Scientist: How can an antibody grip a surface where exposed aromatic and aliphatic side chains lie among carboxylates? That is the problem posed by this site on RsfS, a ribosomal silencing factor from the FCB group of bacteria.

The target is: MESLQFAKLISELTKIKKAYNIKIIDLKNVSNIADYFVICSADSDRQVKAIADEVDKNLIERGIKCFHREGYETLNWIIMDYFDVVLHIFRAESRNYYNLEKLWGDAPTINIPDN

The starting Fv is: VH: EVQLQQSGAELVRPGASVKLSCTASGFTIILYAIHWVKQRPEQGLEWIGRIIPVFGSTEYDPSFQGKATITADTSSNTAYLELSSLTSEDTAVYYCTRGEDLFKNDMLYWGQGTSVTVSS VL: DIQMTQSPASLSASVGETVTITCRASGNIRGDLAWYQQKQGKSPQLLVYNADSLADGVPSRFSGSGSGTQYSLKINSLQPEDFGSYYCQHFDFLQPSTFGGGTKLEVK

Structure prediction before any mutation:
Amino acid sequence: MESLQFAKLISELTKIKKAYNIKIIDLKNVSNIADYFVICSADSDRQVKAIADEVDKNLIERGIKCFHREGYETLNWIIMDYFDVVLHIFRAESRNYYNLEKLWGDAPTINIPDN
Amino acid sequence: EVQLQQSGAELVRPGASVKLSCTASGFTIILYAIHWVKQRPEQGLEWIGRIIPVFGSTEYDPSFQGKATITADTSSNTAYLELSSLTSEDTAVYYCTRGEDLFKNDMLYWGQGTSVTVSS
Amino acid sequence: DIQMTQSPASLSASVGETVTITCRASGNIRGDLAWYQQKQGKSPQLLVYNADSLADGVPSRFSGSGSGTQYSLKINSLQPEDFGSYYCQHFDFLQPSTFGGGTKLEVK
Repeated sequence: MESLQFAKLISELTKIKKAYNIKIIDLKNVSNIADYFVICSADSDRQVKAIADEVDKNLIERGIKCFHREGYETLNWIIMDYFDVVLHIFRAESRNYYNLEKLWGDAPTINIPDN
Repeated sequence: EVQLQQSGAELVRPGASVKLSCTASGFTIILYAIHWVKQRPEQGLEWIGRIIPVFGSTEYDPSFQGKATITADTSSNTAYLELSSLTSEDTAVYYCTRGEDLFKNDMLYWGQGTSVTVSS
Repeated sequence: DIQMTQSPASLSASVGETVTITCRASGNIRGDLAWYQQKQGKSPQLLVYNADSLADGVPSRFSGSGSGTQYSLKINSLQPEDFGSYYCQHFDFLQPSTFGGGTKLEVK
């Protein structure tokens, strides 16, 4: 599966548990961390966890394992590393506070419509 | 300018513990992986582990489990490496490092190193 | 976990010669490999990241190459300041890191 196609799949999977403000950042010409970041927001700890669990479950069913995960114990910001694509699930206030998107403000972005 | 300033040389006895510091300037450590690397005399580089302070997340090489403890204090912009139950095998120079990008394991920035000598 | 095998362990060469140092990974590392230079008594310095990208300020006589499990560092026309030790490193986002065993490059 090509990395952009994979980023879009992950974006759609986050919507199952009502993630919003979903963006894909194209890092291929800006950083060597990954091909894409998928960044989304949630309004509660419970929702952050639900999004992470739903994405993990769906990708496992497709034979895709999360390589590394951070923030699952605190639920303010979860990182799920799938190599070419890294998913970031934020509580909305944490997303504003850390302002991670500004660090790659020059990178091309795709806004994924909410449901 | 990004810099990592390490604490001074240590002469310690076997069985003791030591805590080394690595203070960052030119950036805040909260969003970066800070790594520790060991180099024994006339030997190669050994990755000890790293911390990501925003998550309080640590990872260690299996050979350093129980030997090394990595912590950070974001208010002082400082990372620490504690080594316990010191033996002659712990005599080395210890480096702290930071990658070029957030959470990255490439080591663009290196501290000057802290020499630890374990001697009776 | 990925193991890195670096060769040769030591190498003697004269100024002006061209040398090649290799690293082999125990599995596909997808180009997530860096090269470091360490001069006697100094901290290591990044030379190459992503297998083939030169770090800022590194002379063009250095070049990295490779893919999959096989990687090389080539130094064209050695200069006196190039003698020292060289290390490869497998790196990844958020993952544990592994260094190769090192190559000591000495003047003949």

Colleague: It has to cover the nonpolar patches without stranding the charges. All structures and rankings here come from computation, not measurement. Numbering is sequential along each chain, with HC or LC marking antibody residues; unmarked residues are the target's.

Scientist: HC Ser57, in CDR-H2, hydrogen-bonds to Glu70 on a target strand. What does HC S57N do?

Colleague: Predicted binding is far weaker, and no reliable pose emerges. Asparagine can also donate hydrogen bonds, but its longer amide may not fit where the hydroxyl does.

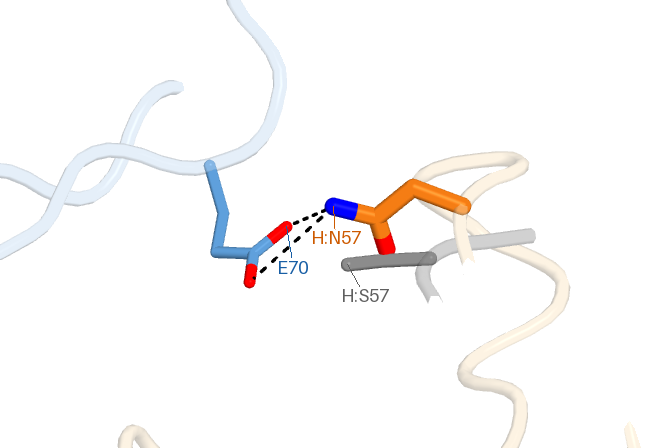
HC S57N beside Glu70, with the old side chain gray, the new one orange and target residues blue. Each close-up shows one of several predicted models, with close polar atoms joined by dashes; a bond that most other predictions lack is treated as absent in the text.

Scientist: LC Asp32, in CDR-L1, has no consistent target contact. What about LC D32L?

Colleague: That candidate ranks far higher and becomes the parent. The leucine rests against Asn32 in a target loop, although LC Arg30 loses its salt bridge to Asp84. Removing a carboxylate near an acidic surface may help, as may the added nonpolar contact.

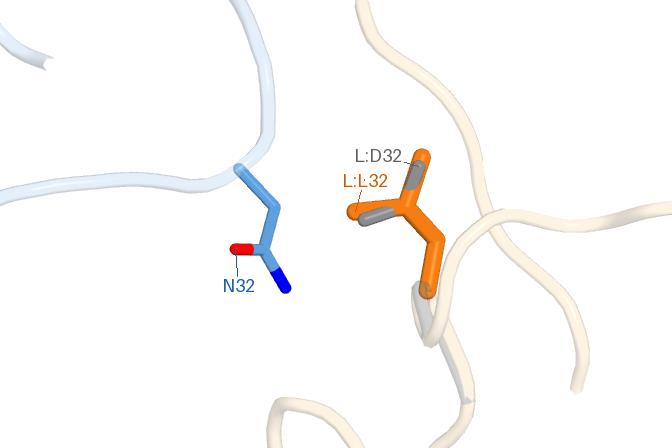
LC D32L near target Asn32, with the old binder superimposed on the new pose.

Scientist: In this parent, HC Phe103 of CDR-H3 nestles among Ile33, Phe37, Trp77, His88, Leu100, Leu103 and Trp104. How does HC F103H fare?

Colleague: It is a much poorer predicted binder. Histidine retains only Phe37 and Trp104, while LC Asn50 settles against Asn32. A smaller, polar ring probably suits this largely hydrophobic pocket badly.

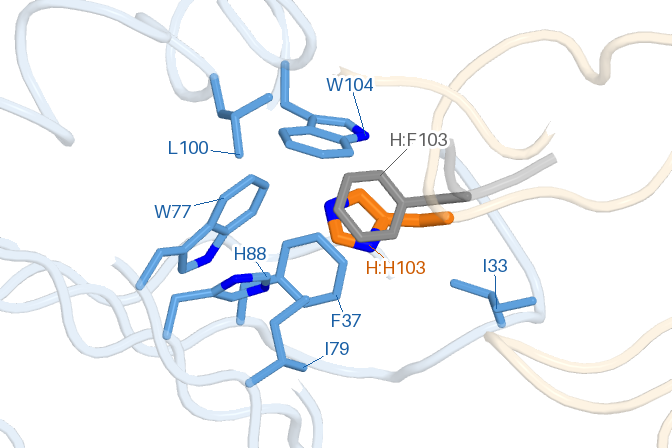
HC F103H among Ile33, Phe37, Trp77, Ile79, His88, Leu100 and Trp104.

Scientist: Take HC R50F, HC S57F and LC L94I together. HC Arg50 forms a salt bridge with Glu70, HC Ser57 hydrogen-bonds to it, and LC Leu94 lies against His68 and Glu70.

Colleague: The combination is expected to reduce affinity sharply and yields no dependable pose. Both polar partners of Glu70 become phenyl rings, which could strand its charge, but the mutations cannot be judged separately.

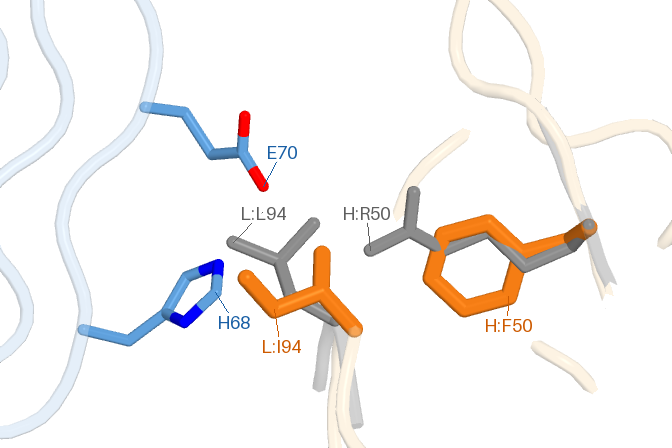
LC L94I and HC R50F near His68 and Glu70, with the variant overlaid on the earlier pose.

Scientist: And HC L31G, HC L102I and LC N50K? HC Leu31 contacts Trp77 and Tyr98, HC Leu102 contacts Trp77, and LC Asn50 grazes Asn32.

Colleague: This candidate ranks far lower. HC Gly31 only brushes Tyr98, HC Ile102 hardly reaches Trp77, and LC Lys50 skims Val30 and Asn32. LC Leu94 gains Ile79, but thinner coverage of the aromatic residues plausibly outweighs that.

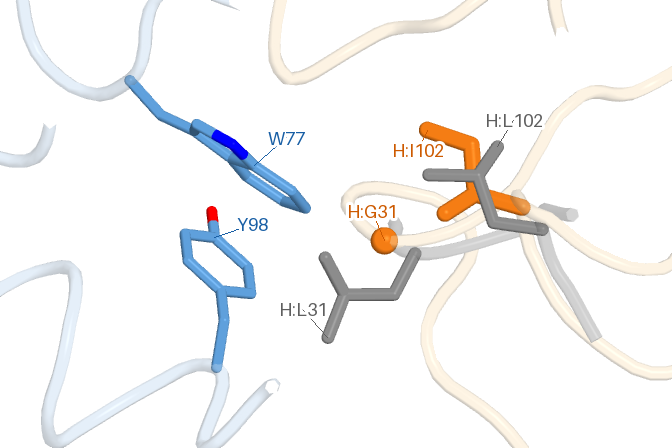
HC L31G and HC L102I beside Trp77 and Tyr98.

Scientist: What if that CDR-H1 leucine against Trp77 and Tyr98 changes alone, as HC L31I?

Colleague: Predicted binding is stronger, so this is the new parent. Isoleucine keeps Tyr98 but not Trp77, so the contacts don't explain the gain. Its branching near the backbone might steady the loop.

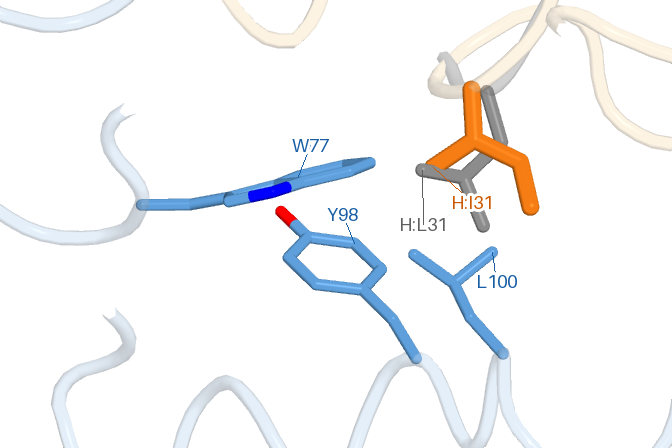
HC L31I with Trp77, Tyr98 and Leu100.

Scientist: LC Gln95, in CDR-L3, leans on Phe67. What happens with LC Q95P?

Colleague: It is predicted to impair binding. Proline makes no lasting target contact here, though HC Leu102 gains one with Trp77. Losing the contact with Phe67 may be the cost.

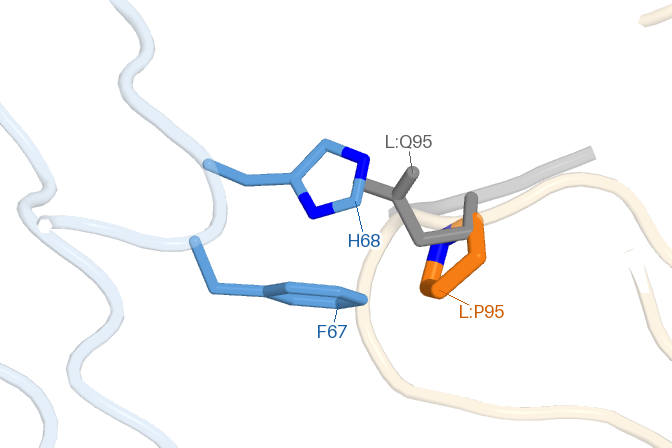
LC Q95P near Phe67 and His68.

Scientist: HC Lys104, in CDR-H3, only just reaches Val30. How about HC K104N?

Colleague: That ranks lower. Asparagine brushes Ser31 and Ile33, and HC Leu102 again meets Trp77. Such light contacts explain little, although a positive charge may be useful near this acidic site.

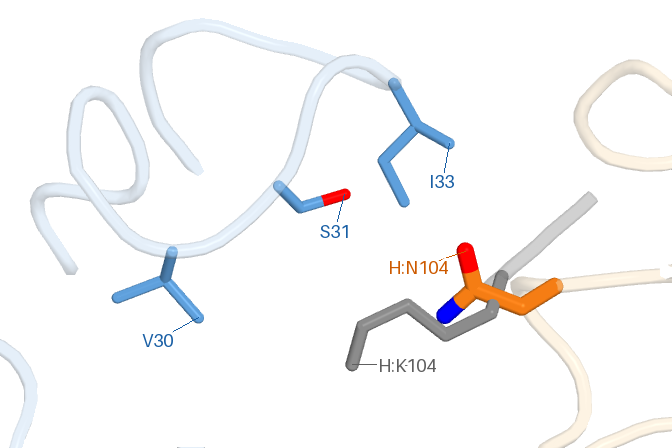
HC K104N with Val30, Ser31 and Ile33.

Scientist: Consider HC S57L, HC E59D and LC F93L. The serine bonds to Glu70, HC Glu59 grazes His68, and LC Phe93 covers Ile33, Ile79 and Val86.

Colleague: Predicted binding is much weaker, with no trustworthy pose. Leucine cannot replace the serine's hydrogen bond, and LC Leu93 offers less surface than a ring. Either could matter, as could the shorter acid.

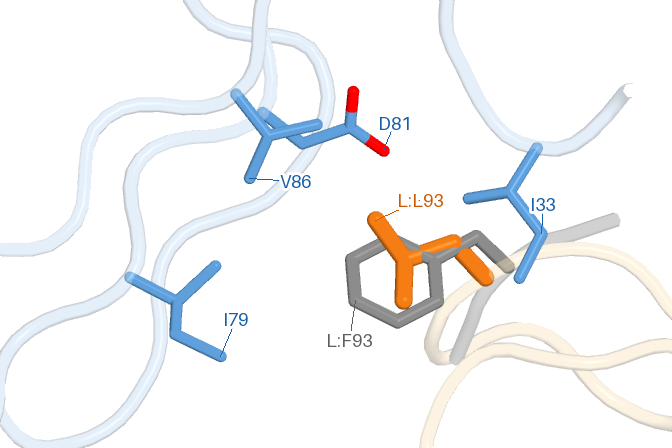
LC F93L among Ile33, Ile79, Asp81 and Val86.

Scientist: HC Ile30 sits against Tyr98 on a target helix. What does HC I30P bring?

Colleague: It is expected to enhance affinity and is carried forward. Proline keeps the Tyr98 contact, and HC Ile29 gains Leu103. Meanwhile LC Phe93 loses Ile79, and LC Asp92 approaches the like-charged Asp81. Proline may brace CDR-H1 in a shape that suits the helix.

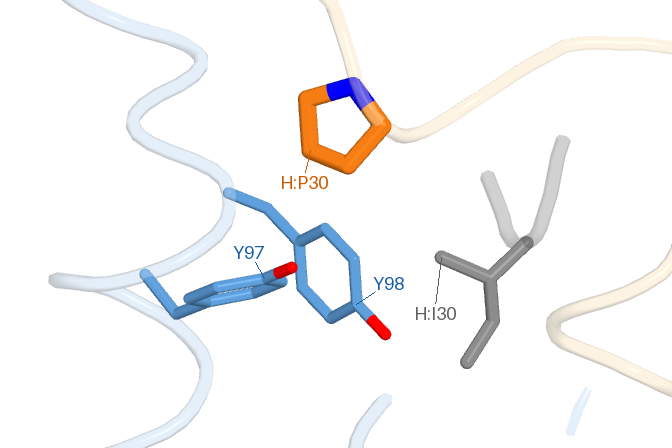
HC I30P near Tyr97 and Tyr98, with the old binder superimposed on the new pose.

Scientist: LC Gln95 now touches Phe67 and hydrogen-bonds to His68. How does LC Q95P do in this parent?

Colleague: Predicted binding is essentially unchanged, and the parent stays. Proline cannot make the hydrogen bond, but this time it holds Phe67, while HC Glu59 comes against His68. Those contacts may compensate, suggesting that the mutation's effect depends on its surroundings.

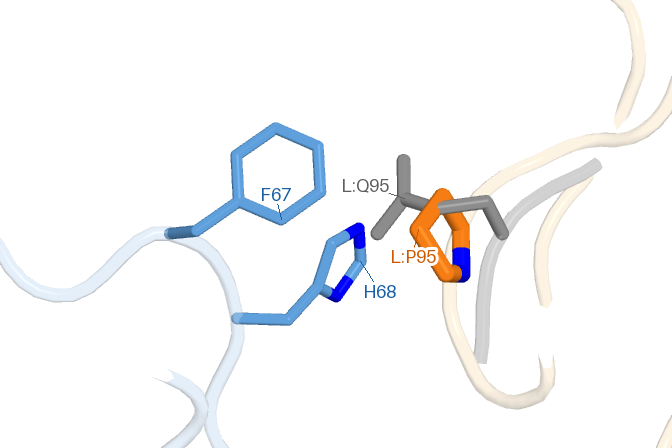
LC Q95P beside Phe67 and His68.

Scientist: What about HC P30G, HC I31F and LC Q95L? HC Pro30 touches Tyr98, HC Ile31 now touches Trp77 and Tyr98, and the glutamine engages Phe67 and His68.

Colleague: Together they make a far poorer predicted binder. HC Phe31 reaches Trp77, Tyr98 and Leu103, and LC Leu95 lies against Phe67 and His68 without the hydrogen bond. HC Gly30 loses its hold on Tyr98, and HC Ile29 loses Leu103. A looser CDR-H1 is one possible cause, though no mutation is isolated.

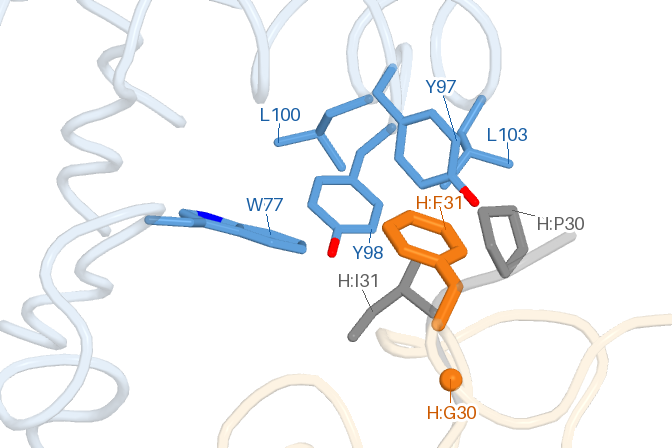
HC I31F and HC P30G with Trp77, Tyr97, Tyr98, Leu100 and Leu103.

Scientist: Suppose HC R50T, HC S57H and HC F103L are combined, replacing the salt bridge and hydrogen bond to Glu70 and the ring in the hydrophobic pocket.

Colleague: They are predicted to impair binding severely, and the model finds no convincing pose. Threonine lacks arginine's charge and reach, histidine is bulkier than serine, and leucine probably underfills the pocket. Their shares are unknown.

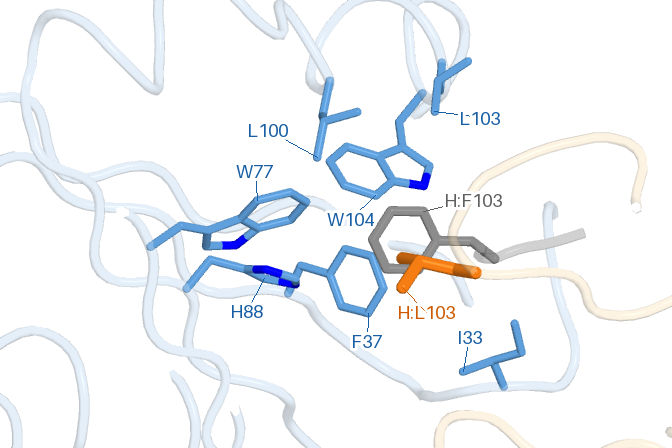
HC F103L among Ile33, Phe37, Trp77, His88, Leu100, Leu103 and Trp104.

Scientist: And HC I29S, LC G31K and LC Q95P? HC Ile29 touches Leu103, LC Gly31 has a backbone hydrogen bond with Asn32, and LC Gln95 still engages Phe67 and His68.

Colleague: This candidate ranks higher, and all its mutations pass into the parent. HC Ser29 has no stable contact, LC Lys31 merely grazes Asn32, and LC Pro95 keeps Phe67, while HC Asp101 picks up Leu103. The contacts offer no clear explanation. Since the proline alone makes no real difference in this background, the other mutations probably contribute, perhaps through lysine's charge.

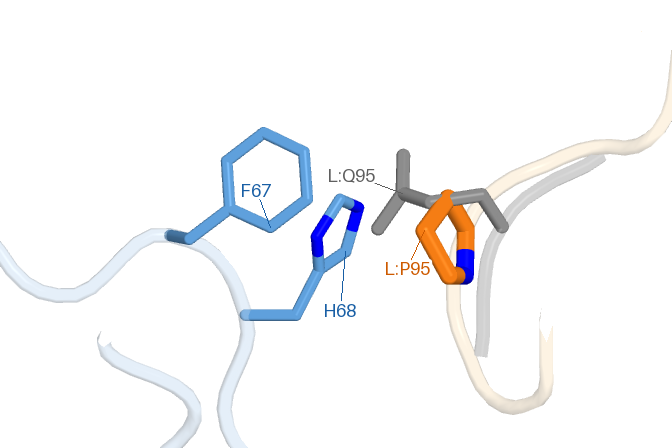
LC Q95P alongside Phe67 and His68.

Scientist: HC Ser57 still hydrogen-bonds to Glu70. What about HC S57R?

Colleague: It is expected to reduce affinity greatly, and no credible pose remains. Arginine could pair with glutamate in principle, but as with every larger replacement tried here, there may be too little room.

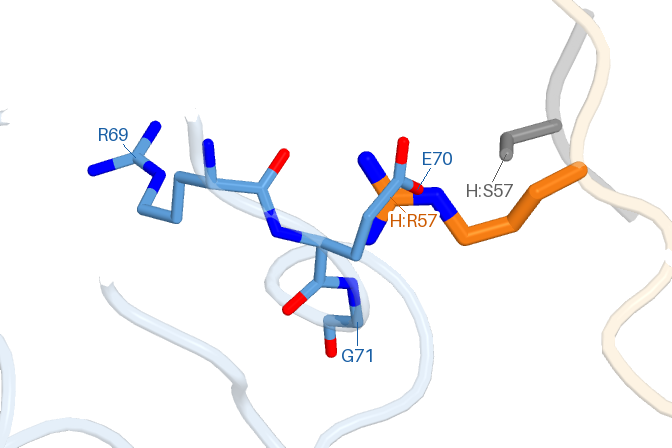
HC S57R near Arg69, Glu70 and Gly71, with the variant overlaid on the earlier pose.

Scientist: Which design comes out best overall?

Colleague: The one carrying HC I29S, I30P and L31I with LC G31K, D32L and Q95P. Its predicted binding is far stronger than the starting design's, and its interface is modelled with confidence.

Its sequence is: VH: EVQLQQSGAELVRPGASVKLSCTASGFTSPIYAIHWVKQRPEQGLEWIGRIIPVFGSTEYDPSFQGKATITADTSSNTAYLELSSLTSEDTAVYYCTRGEDLFKNDMLYWGQGTSVTVSS VL: DIQMTQSPASLSASVGETVTITCRASGNIRKLLAWYQQKQGKSPQLLVYNADSLADGVPSRFSGSGSGTQYSLKINSLQPEDFGSYYCQHFDFLPPSTFGGGTKLEVK

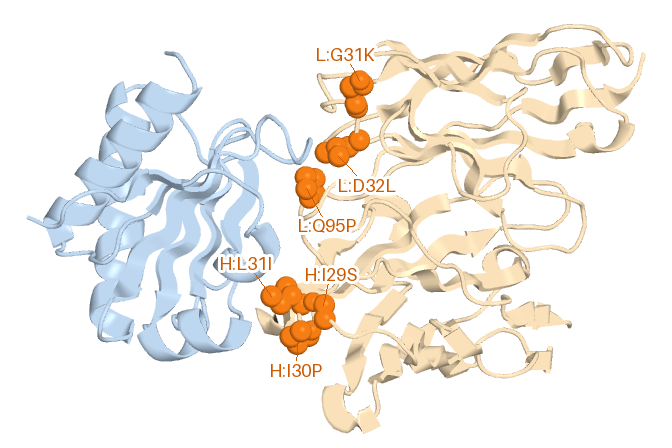
The whole final complex, with the target pale blue, the binder pale orange and side chains that differ from the start as orange spheres.

Scientist: So what does this target want from a binder?

Colleague: The predictions favor a nonpolar core with precisely placed polar partners. HC Phe103 fills the pocket around Phe37, Trp77 and Trp104, with HC Phe55 and LC Phe93 covering neighboring strand residues. Compact HC Pro30 and HC Ile31 meet Tyr98, and LC Leu32 lies against Asn32 and Ile33.

Glu70 pairs with the small hydroxyl of HC Ser57 and the charge of HC Arg50, although that arginine is never changed alone. Positive side chains also suit the edges: in the final model LC Arg30 forms salt bridges with Asp35 and Asp84, and HC Lys104 hydrogen-bonds to the backbone of Leu103.

The predictions argue against enlarging HC Ser57, putting a polar ring at HC 103, swapping HC Lys104 for asparagine or leaving an acid at LC 32. Glycine at HC 30 or 31 also looks unfavorable, though that evidence comes only from combined mutations.